An anti-sigma factor antagonist from a Rhodospirillales bacterium poses a problem of mixed chemistry. Its site sets methionine, leucine and isoleucine among charged side chains, so a binder has to cover a greasy surface while leaving the polar groups around it with partners or with water. The binder here is an antibody Fv. Every structure and outcome below is computed, and none has been confirmed by experiment.

Target sequence: MDLPSETTGDIVIISPAGRIDHNSAEVFTDAIVSHVDNCAESNQKAIIDMSGVTYMSSVGLRALMIAAKRSKELDVQIVVAGMQPEMKEIFEISRFHLIFDTYASVFDATTELSQ

Starting design: VH: QVQLVETGGGLVQPGGSLRLSCEASEITFSIHVMTWVRQAPGKGLEWVSLIFNIGYDSLSDSLKGRFTVSRDNSKNTMNLEMNSLRAGDTAVYYCARFSNGSRHAMDVWGQGTTVTVSS VL: AIQLTQSPSSLSASVGDRVTITCQATHDIENFLNWYQQKPGKAPKLLIYDASNLHTGVPSRFSGSGFGTTFTFTISSLQPEDIATYFCHQLRSTRMIFGPGTKVEIK

Computed backbone of the complex, before any changes:
Amino acid sequence: MDLPSETTGDIVIISPAGRIDHNSAEVFTDAIVSHVDNCAESNQKAIIDMSGVTYMSSVGLRALMIAAKRSKELDVQIVVAGMQPEMKEIFEISRFHLIFDTYASVFDATTELSQ
Amino acid sequence: QVQLVETGGGLVQPGGSLRLSCEASEITFSIHVMTWVRQAPGKGLEWVSLIFNIGYDSLSDSLKGRFTVSRDNSKNTMNLEMNSLRAGDTAVYYCARFSNGSRHAMDVWGQGTTVTVSS
Amino acid sequence: AIQLTQSPSSLSASVGDRVTITCQATHDIENFLNWYQQKPGKAPKLLIYDASNLHTGVPSRFSGSGFGTTFTFTISSLQPEDIATYFCHQLRSTRMIFGPGTKVEIK
């Protein structure tokens, strides 16, 4: 499946939605890594807008870790925004806030990345 | 009970290299995020790097390209490869462990190993 | 990037005094702030995690409070063994940063 995305200046906003579990995690991994690769080719930064994500399993978190490793390899800045309370708790317990800088909203993330 | 021991410090000339090791006595080493923190003489604490148990690592921006962090969970060790050393890298280097669960803290620290970079 | 300041940079107090140290962050870090004690020649030791929770085995005279950008660390009754430098540390961002430290001495 393709992840909806939107570009504003040099920032790409990637908007997954729904549940990311065993059924969707492989497709999610491929899509998010493809976005990271495209950002590298175009000298863009990425925001993952998590506001539409209601659940993410451990396999979904692994997908994000793969994307983070790829973004580090390619020197692509990637951040996370808009997590629902349950998702925010999952990130904190998993220490993913040490992997991705996180923001309350896409607006906050965009403001920070526009420096 | 839980102990971290750093080794590999010493005197080195500018441009030289050192490899630091941190060995843990705890059998659950393989499930912890690990960090390196350094402290120059008379100065504050400076984060150097972190490494997740399953492969993600990061370093302080000023050290990228010169330092590399790695771990070997089968030996309960974390390593810091330091290259192109400068006088400003002179410090005590501590390894530290992140707590598990909902706590967000480095709850176990080693005693440190001293690196001195001088001509 | 998030920066931390601490005030004061040093202080002297008498045994039994109440000591207060403030840590300020340039960005909202929620409660992702910890306090460490470092005695001369020793490794740092965790005292307080997540702004206000006492780490196991830490004396109850130590406390912390705050949320967002302003955090306070308090020693309710200073003891001779509390001579140390105290550091705040934020863990909200991928660039974990320590405050510059506050040196506490006995008059």

HC and LC mark the antibody's heavy and light chains, each numbered sequentially rather than by an antibody scheme. Residues without either label belong to the target. Each variant is made from the best design so far and compared with it.

Does the variant with HC I54T and HC H104Q bind the target less well than the starting design?

Prediction: No, it binds better. In CDR-H3, HC H104 only rests against R95, whereas the flexible glutamine keeps that contact and also hydrogen bonds to R95 and the backbone of E92. In CDR-H2, the smaller HC T54 meets M65 as isoleucine does, while HC L50 takes over from HC F52 against L98. The new hydrogen bonds are a plausible cause, although the two substitutions are not separated. Both are carried forward.

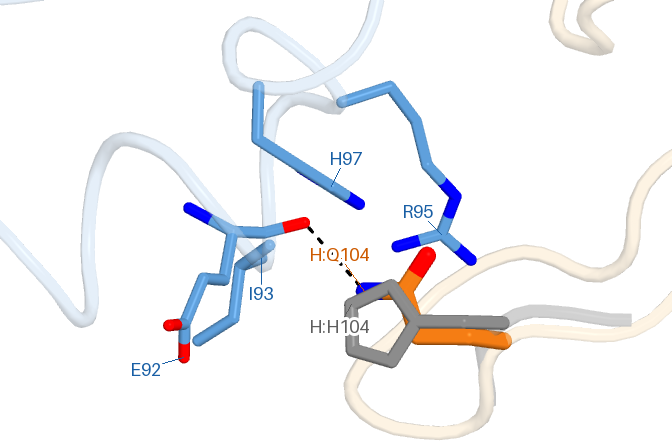
HC H104Q near E92, I93, R95 and H97, with the old side chain in gray, the new one in orange and target residues in blue. Only one of the repeated predictions is pictured each time, with dashes for its possible hydrogen bonds; a bond that most other predictions lack is treated as absent in the text.

Are HC Y56M and HC D57V bad news for binding?

Prediction: Yes, very bad news. In CDR-H2, the broad ring of HC Y56 lies across M65, A68, K69 and I99, and HC D57 holds K72 through a salt bridge and a backbone hydrogen bond. The variant cannot be placed reliably on the target, so its contacts are unknown. Removing both the ring and the negative charge probably deprives this loop of its grip. Neither substitution is kept.

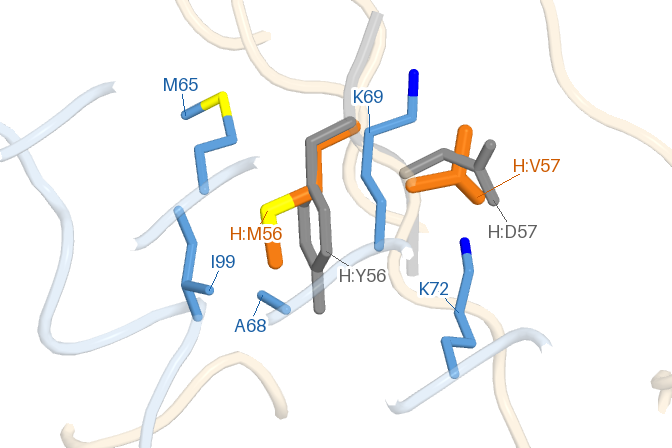
HC Y56M and HC D57V laid onto the earlier design's pose, with M65, A68, K69, K72 and I99.

How would you characterise the effect of HC D57E with HC S99G on binding?

Prediction: Unfavourable, as binding suffers. The longer HC E57 keeps the backbone hydrogen bond to K72 but loses the salt bridge. HC G99 retains serine's backbone bond to R95, yet the bonds from HC R103 to R95 and from HC Q104 to the E92 backbone disappear, and some new packing elsewhere does not compensate. Glycine may loosen CDR-H3, though either substitution could be responsible. The pair is dropped.

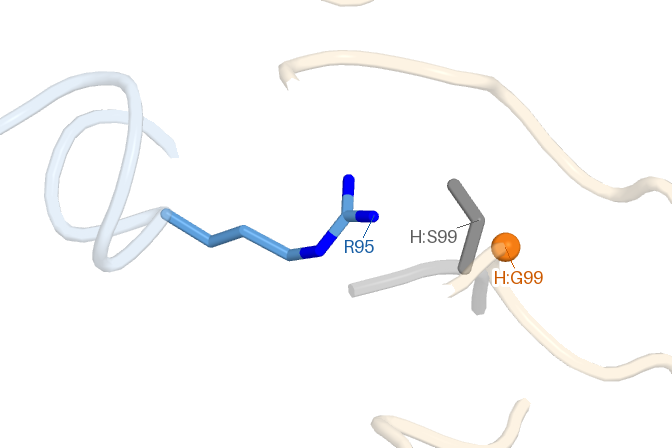
HC S99G beside the target's R95.

Hypothetically, would HC N53P and HC R103I make this antibody worse at binding or better?

Prediction: Better. Neither asparagine nor proline at HC 53 makes a lasting contact with the target, and HC I103 makes the same backbone hydrogen bond to R95 as arginine. HC F52 regains L98, while LC L91 loses its backbone bond to H97. These contacts do not readily explain the gain. Proline may stiffen CDR-H2, or removing a positive charge near R95 may help. Both substitutions join the best design so far.

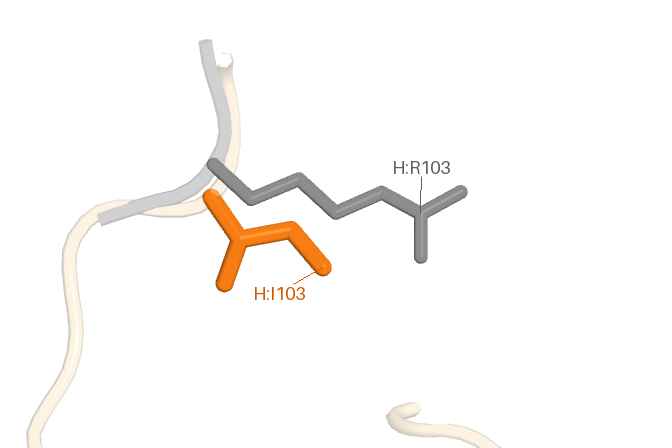
HC R103I, with no target residue close enough to be drawn.

Tighter or looser binding after HC T54L and LC M96D?

Prediction: Much looser. Leucine at HC 54 only grazes M65 and K69, as threonine does. In CDR-L3, LC M96 brushes L98, but the aspartate finds no steady partner. The antibody shifts on the target, HC F52 leaves L98, and HC F98 and HC N100 lose their contacts with R95. A likely reason is the cost of placing an unpaired charge beside a hydrophobic residue, although the leucine may contribute. Both are discarded.

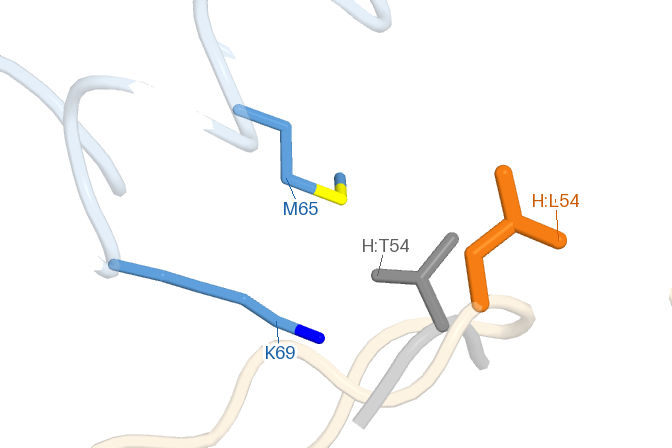
HC T54L with the target's M65 and K69.

Does the variant with HC D57E and HC S99D bind less well than the best design so far?

Prediction: No, about as well. Here HC E57 keeps the salt bridge to K72 and adds a backbone hydrogen bond. HC D99 preserves the backbone bond to R95, although HC N100 loses its own. Glutamate can therefore be tolerated at HC 57, which casts suspicion on glycine in the earlier pairing, but the surrounding design has also changed since then. The best design so far stands.

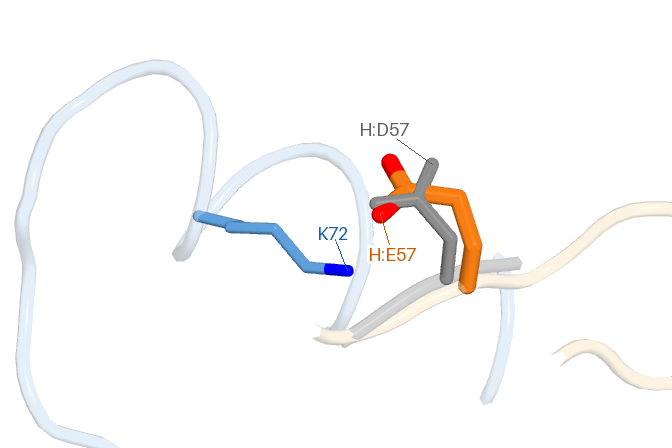
HC D57E next to the target's K72.

Is HC H32Y bad news for binding?

Prediction: No, neither good nor bad. This CDR-H1 position has no persistent contact with the target as either histidine or tyrosine, so the larger ring presumably has nothing to gain or disturb. Histidine stays.

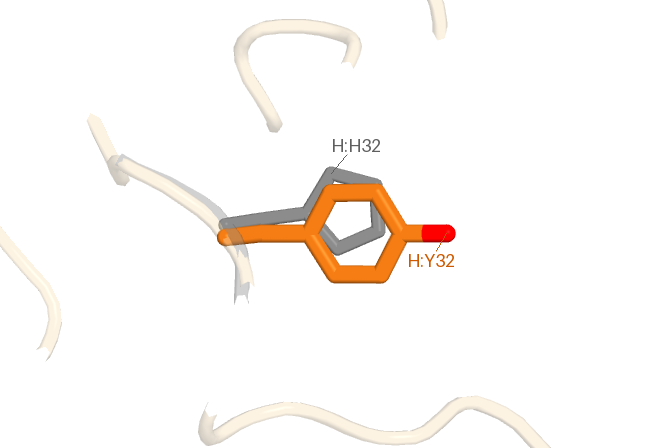
HC H32Y, with no target residue near enough to appear.

How would you characterise the effect of HC T54I with HC Q104H?

Prediction: Neutral, with binding essentially unaltered. HC I54 skims M65, where threonine skims both M65 and K69. HC Q104 at this stage lies against R95 and hydrogen bonds to H97 and the E92 backbone; histidine instead leans on E92 and hydrogen bonds to R95. This variant undoes the first improvement at no clear cost, which suggests that the worth of a substitution depends on its neighbours, now HC P53 and HC I103. HC T54 and HC Q104 remain.

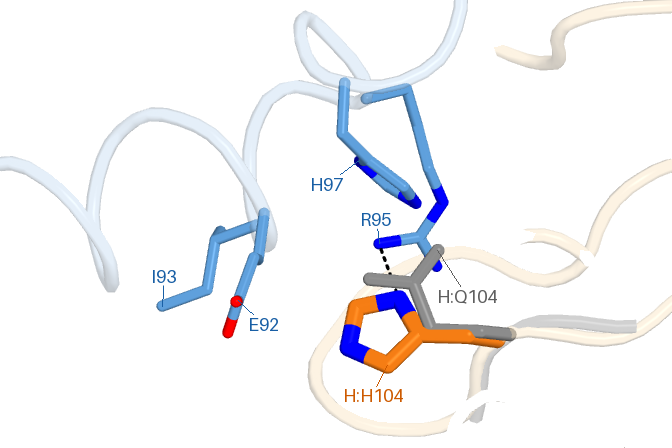
HC Q104H among E92, I93, R95 and H97.

Would HC Q104Y make the antibody worse at binding or better?

Prediction: Neither better nor worse. Tyrosine still lies against R95, as aromatic rings often do with arginine, but gives up glutamine's hydrogen bonds to E92 and H97. The salt bridge from LC E30 to K88 also goes, while HC V33 gains contact with L98 and HC T54 with M65. Added packing may offset the lost polar contacts. Glutamine is retained.

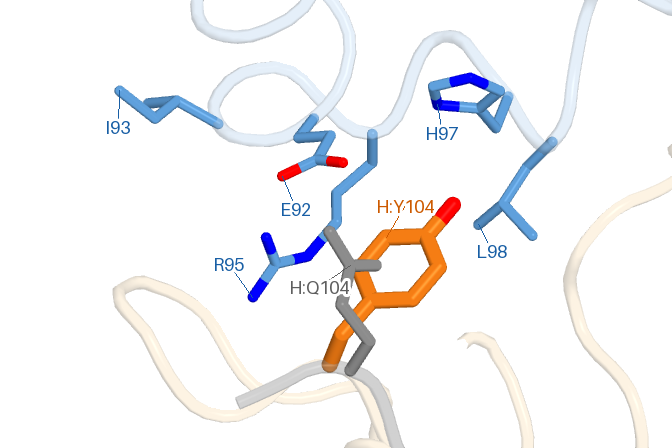
HC Q104Y with E92, I93, R95, H97 and L98.

Tighter or looser binding after HC F52Q and HC G101H?

Prediction: Far looser. The ring of HC F52 spans M65, R95, L98 and I99. Glutamine keeps only I99 from that packing, though it adds a hydrogen bond to the R95 backbone. In CDR-H3, HC G101 makes a backbone hydrogen bond to R95, whereas histidine hardly reaches that residue. A polar amide may suit the hydrophobic patch poorly, and the loop may need glycine's small size or backbone freedom, but the two effects cannot be told apart. Neither substitution is carried forward.

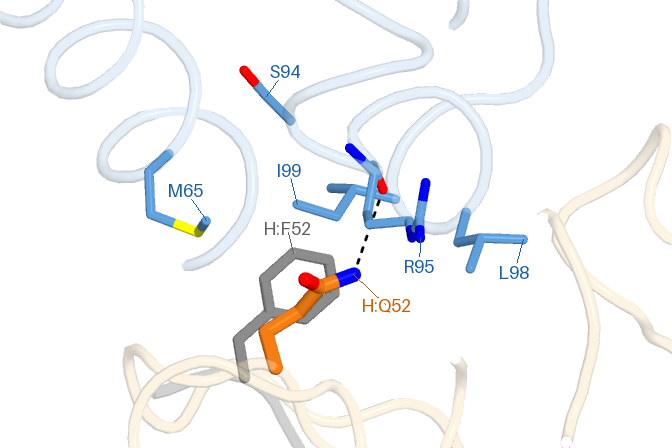
HC F52Q with M65, S94, R95, L98 and I99.

Does the variant with HC L50W and HC Y56M bind less well than the best design so far?

Prediction: Yes, much less well. Tryptophan at HC 50 presses on L98, which leucine only brushes. HC M56 keeps tyrosine's contacts with M65, A68 and K69, but exchanges I99 for K72. Those changes seem modest for so large a loss. Both variants containing HC Y56M fare very poorly, hinting that the flat, rigid ring matters, although each carries another substitution and the bulky tryptophan could itself crowd the interface. The pair is set aside.

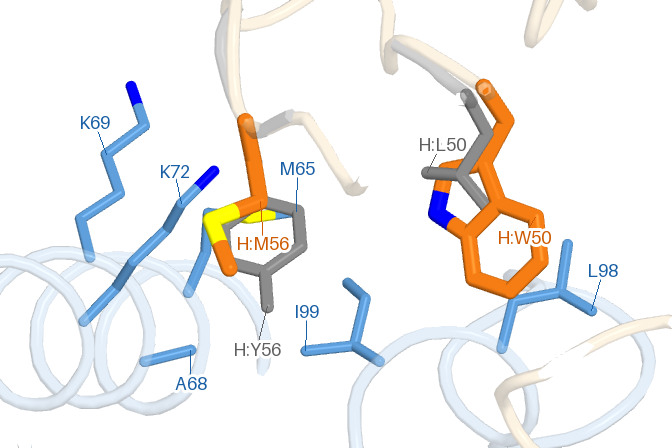
HC Y56M and HC L50W with M65, A68, K69, K72, L98 and I99.

Is LC L91V bad news for binding?

Prediction: No, it is good news. In CDR-L3, leucine makes only glancing contact with H97 and L98. With valine, the backbone hydrogen bond to H97 seen in the starting design returns. Valine's side chain cannot form that bond itself, so its shorter, branched shape probably lets the loop sit more comfortably against the target. LC L91V is carried forward.

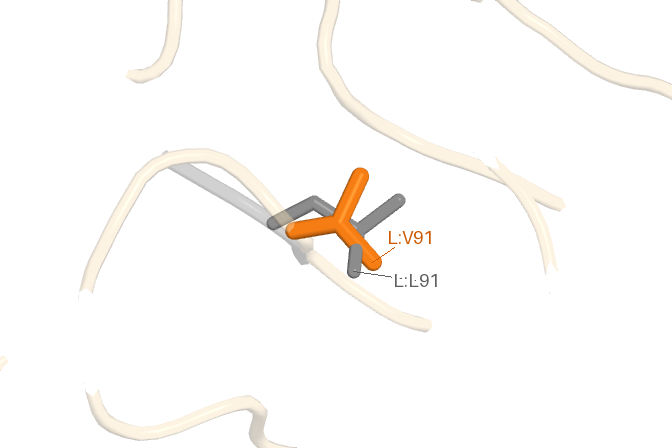
LC L91V, with no target residue within drawing distance.

How would you characterise the effect of HC F52L with HC F98Y?

Prediction: Neutral, as binding is about the same. HC L52 holds on to I99 but gives up M65, R95 and L98, while HC Y98 covers R95 and L98 just as phenylalanine does. HC N100 and HC Q104 lose hydrogen bonds to R95. In return, HC V33 reaches L98, HC Y56 reaches K72, and LC R92 bonds to the T102 backbone. The ring at HC 52 thus appears dispensable in this pairing, perhaps because the position stays hydrophobic and its neighbours compensate. Both phenylalanines stay.

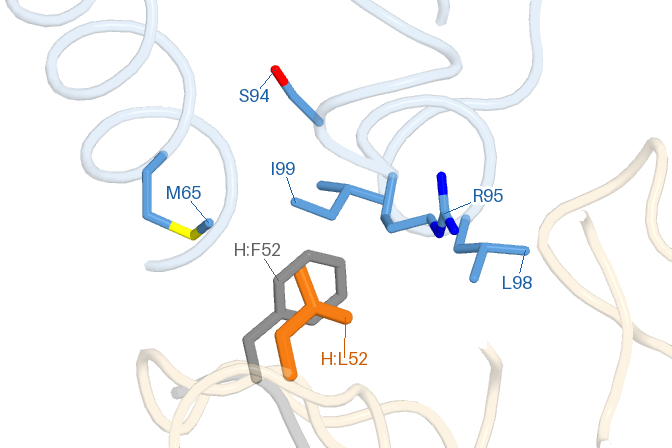
HC F52L beside M65, S94, R95, L98 and I99.

Hypothetically, would LC F32N make binding worse or better?

Prediction: Worse. In CDR-L1, the phenylalanine rests against E92 and H97, whereas the small, polar asparagine makes no steady contact. HC N100 also loses its backbone bond to R95, although LC R92 gains a bond to the T102 backbone. The likely lesson is that polar target residues also offer surface for a ring to cover. LC F32 is kept.

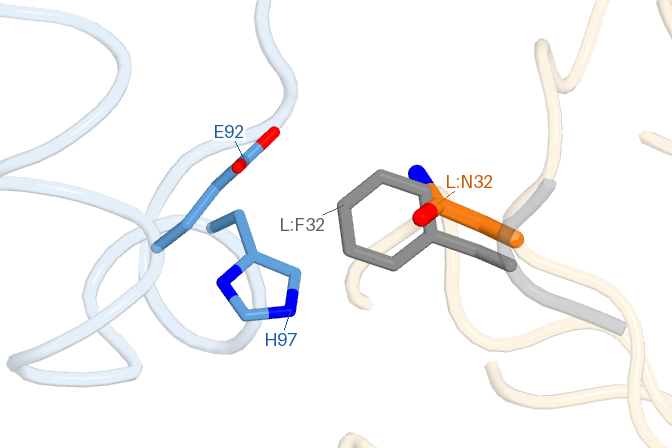
LC F32N with the target's E92 and H97.

Tighter or looser binding after LC V91M?

Prediction: Looser. Methionine keeps the backbone hydrogen bond to H97, so that bond alone cannot account for valine's advantage. The differences appear in the heavy chain, where HC L50 replaces HC F52 against L98, and HC F98 and HC N100 lose contacts with R95. The longer side chain may disturb the packing where the two chains meet, which would also fit valine's edge over leucine. Valine stays.

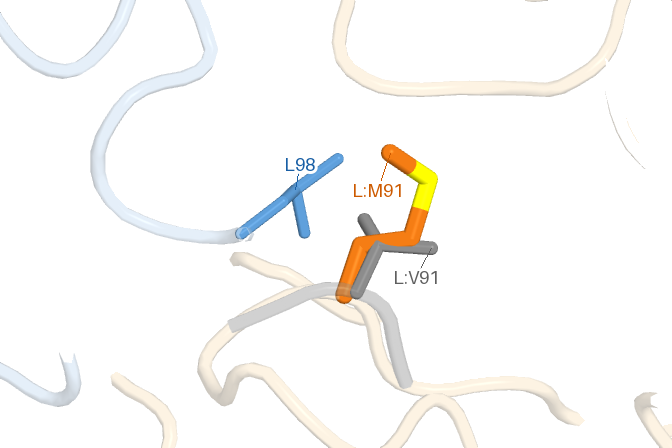
LC V91M near the target's L98.

The best design overall carries HC N53P, HC I54T, HC R103I, HC H104Q and LC L91V. It is predicted to bind far better than the starting design, and its interface is modelled with confidence.

Final design: VH: QVQLVETGGGLVQPGGSLRLSCEASEITFSIHVMTWVRQAPGKGLEWVSLIFPTGYDSLSDSLKGRFTVSRDNSKNTMNLEMNSLRAGDTAVYYCARFSNGSIQAMDVWGQGTTVTVSS VL: AIQLTQSPSSLSASVGDRVTITCQATHDIENFLNWYQQKPGKAPKLLIYDASNLHTGVPSRFSGSGFGTTFTFTISSLQPEDIATYFCHQVRSTRMIFGPGTKVEIK

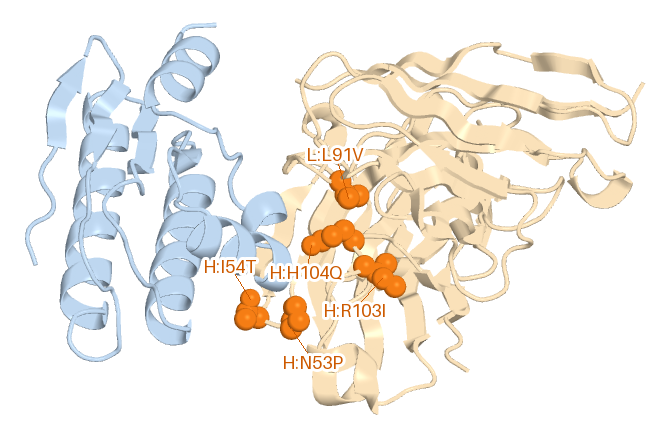
The whole final complex, with the target in pale blue, the antibody in pale orange and the side chains that differ from the start as orange spheres.

For this target, the predictions favour hydrophobic cover over M65, L98 and I99. That means tyrosine at HC 56, a nonpolar residue at HC 52 and an aromatic ring at HC 98, with LC M96 beside L98. They also favour a CDR-H3 that surrounds R95 with backbone hydrogen bonds from HC S99, HC N100, HC G101 and HC I103, and they prefer HC P53 with HC I103 to the original pair. HC 104 is more forgiving, accepting glutamine, histidine or tyrosine once that pair is present.

Around this core, the predictions favour a ring at LC 32 against E92 and H97, a compact valine at LC 91 and an acidic residue at HC 57 facing K72. LC T94 against L98 through D101, LC R92 at T102 and LC E30 at K88 complete the modelled interface, though no variant tests them directly. The predictions argue against asparagine at LC 32 and a longer side chain at LC 91. Less certainly, because these substitutions come in pairs, they also argue against a charge at LC 96, a polar residue at HC 52, losing the ring at HC 56, glycine at HC 99, and added bulk at HC 50 or HC 101.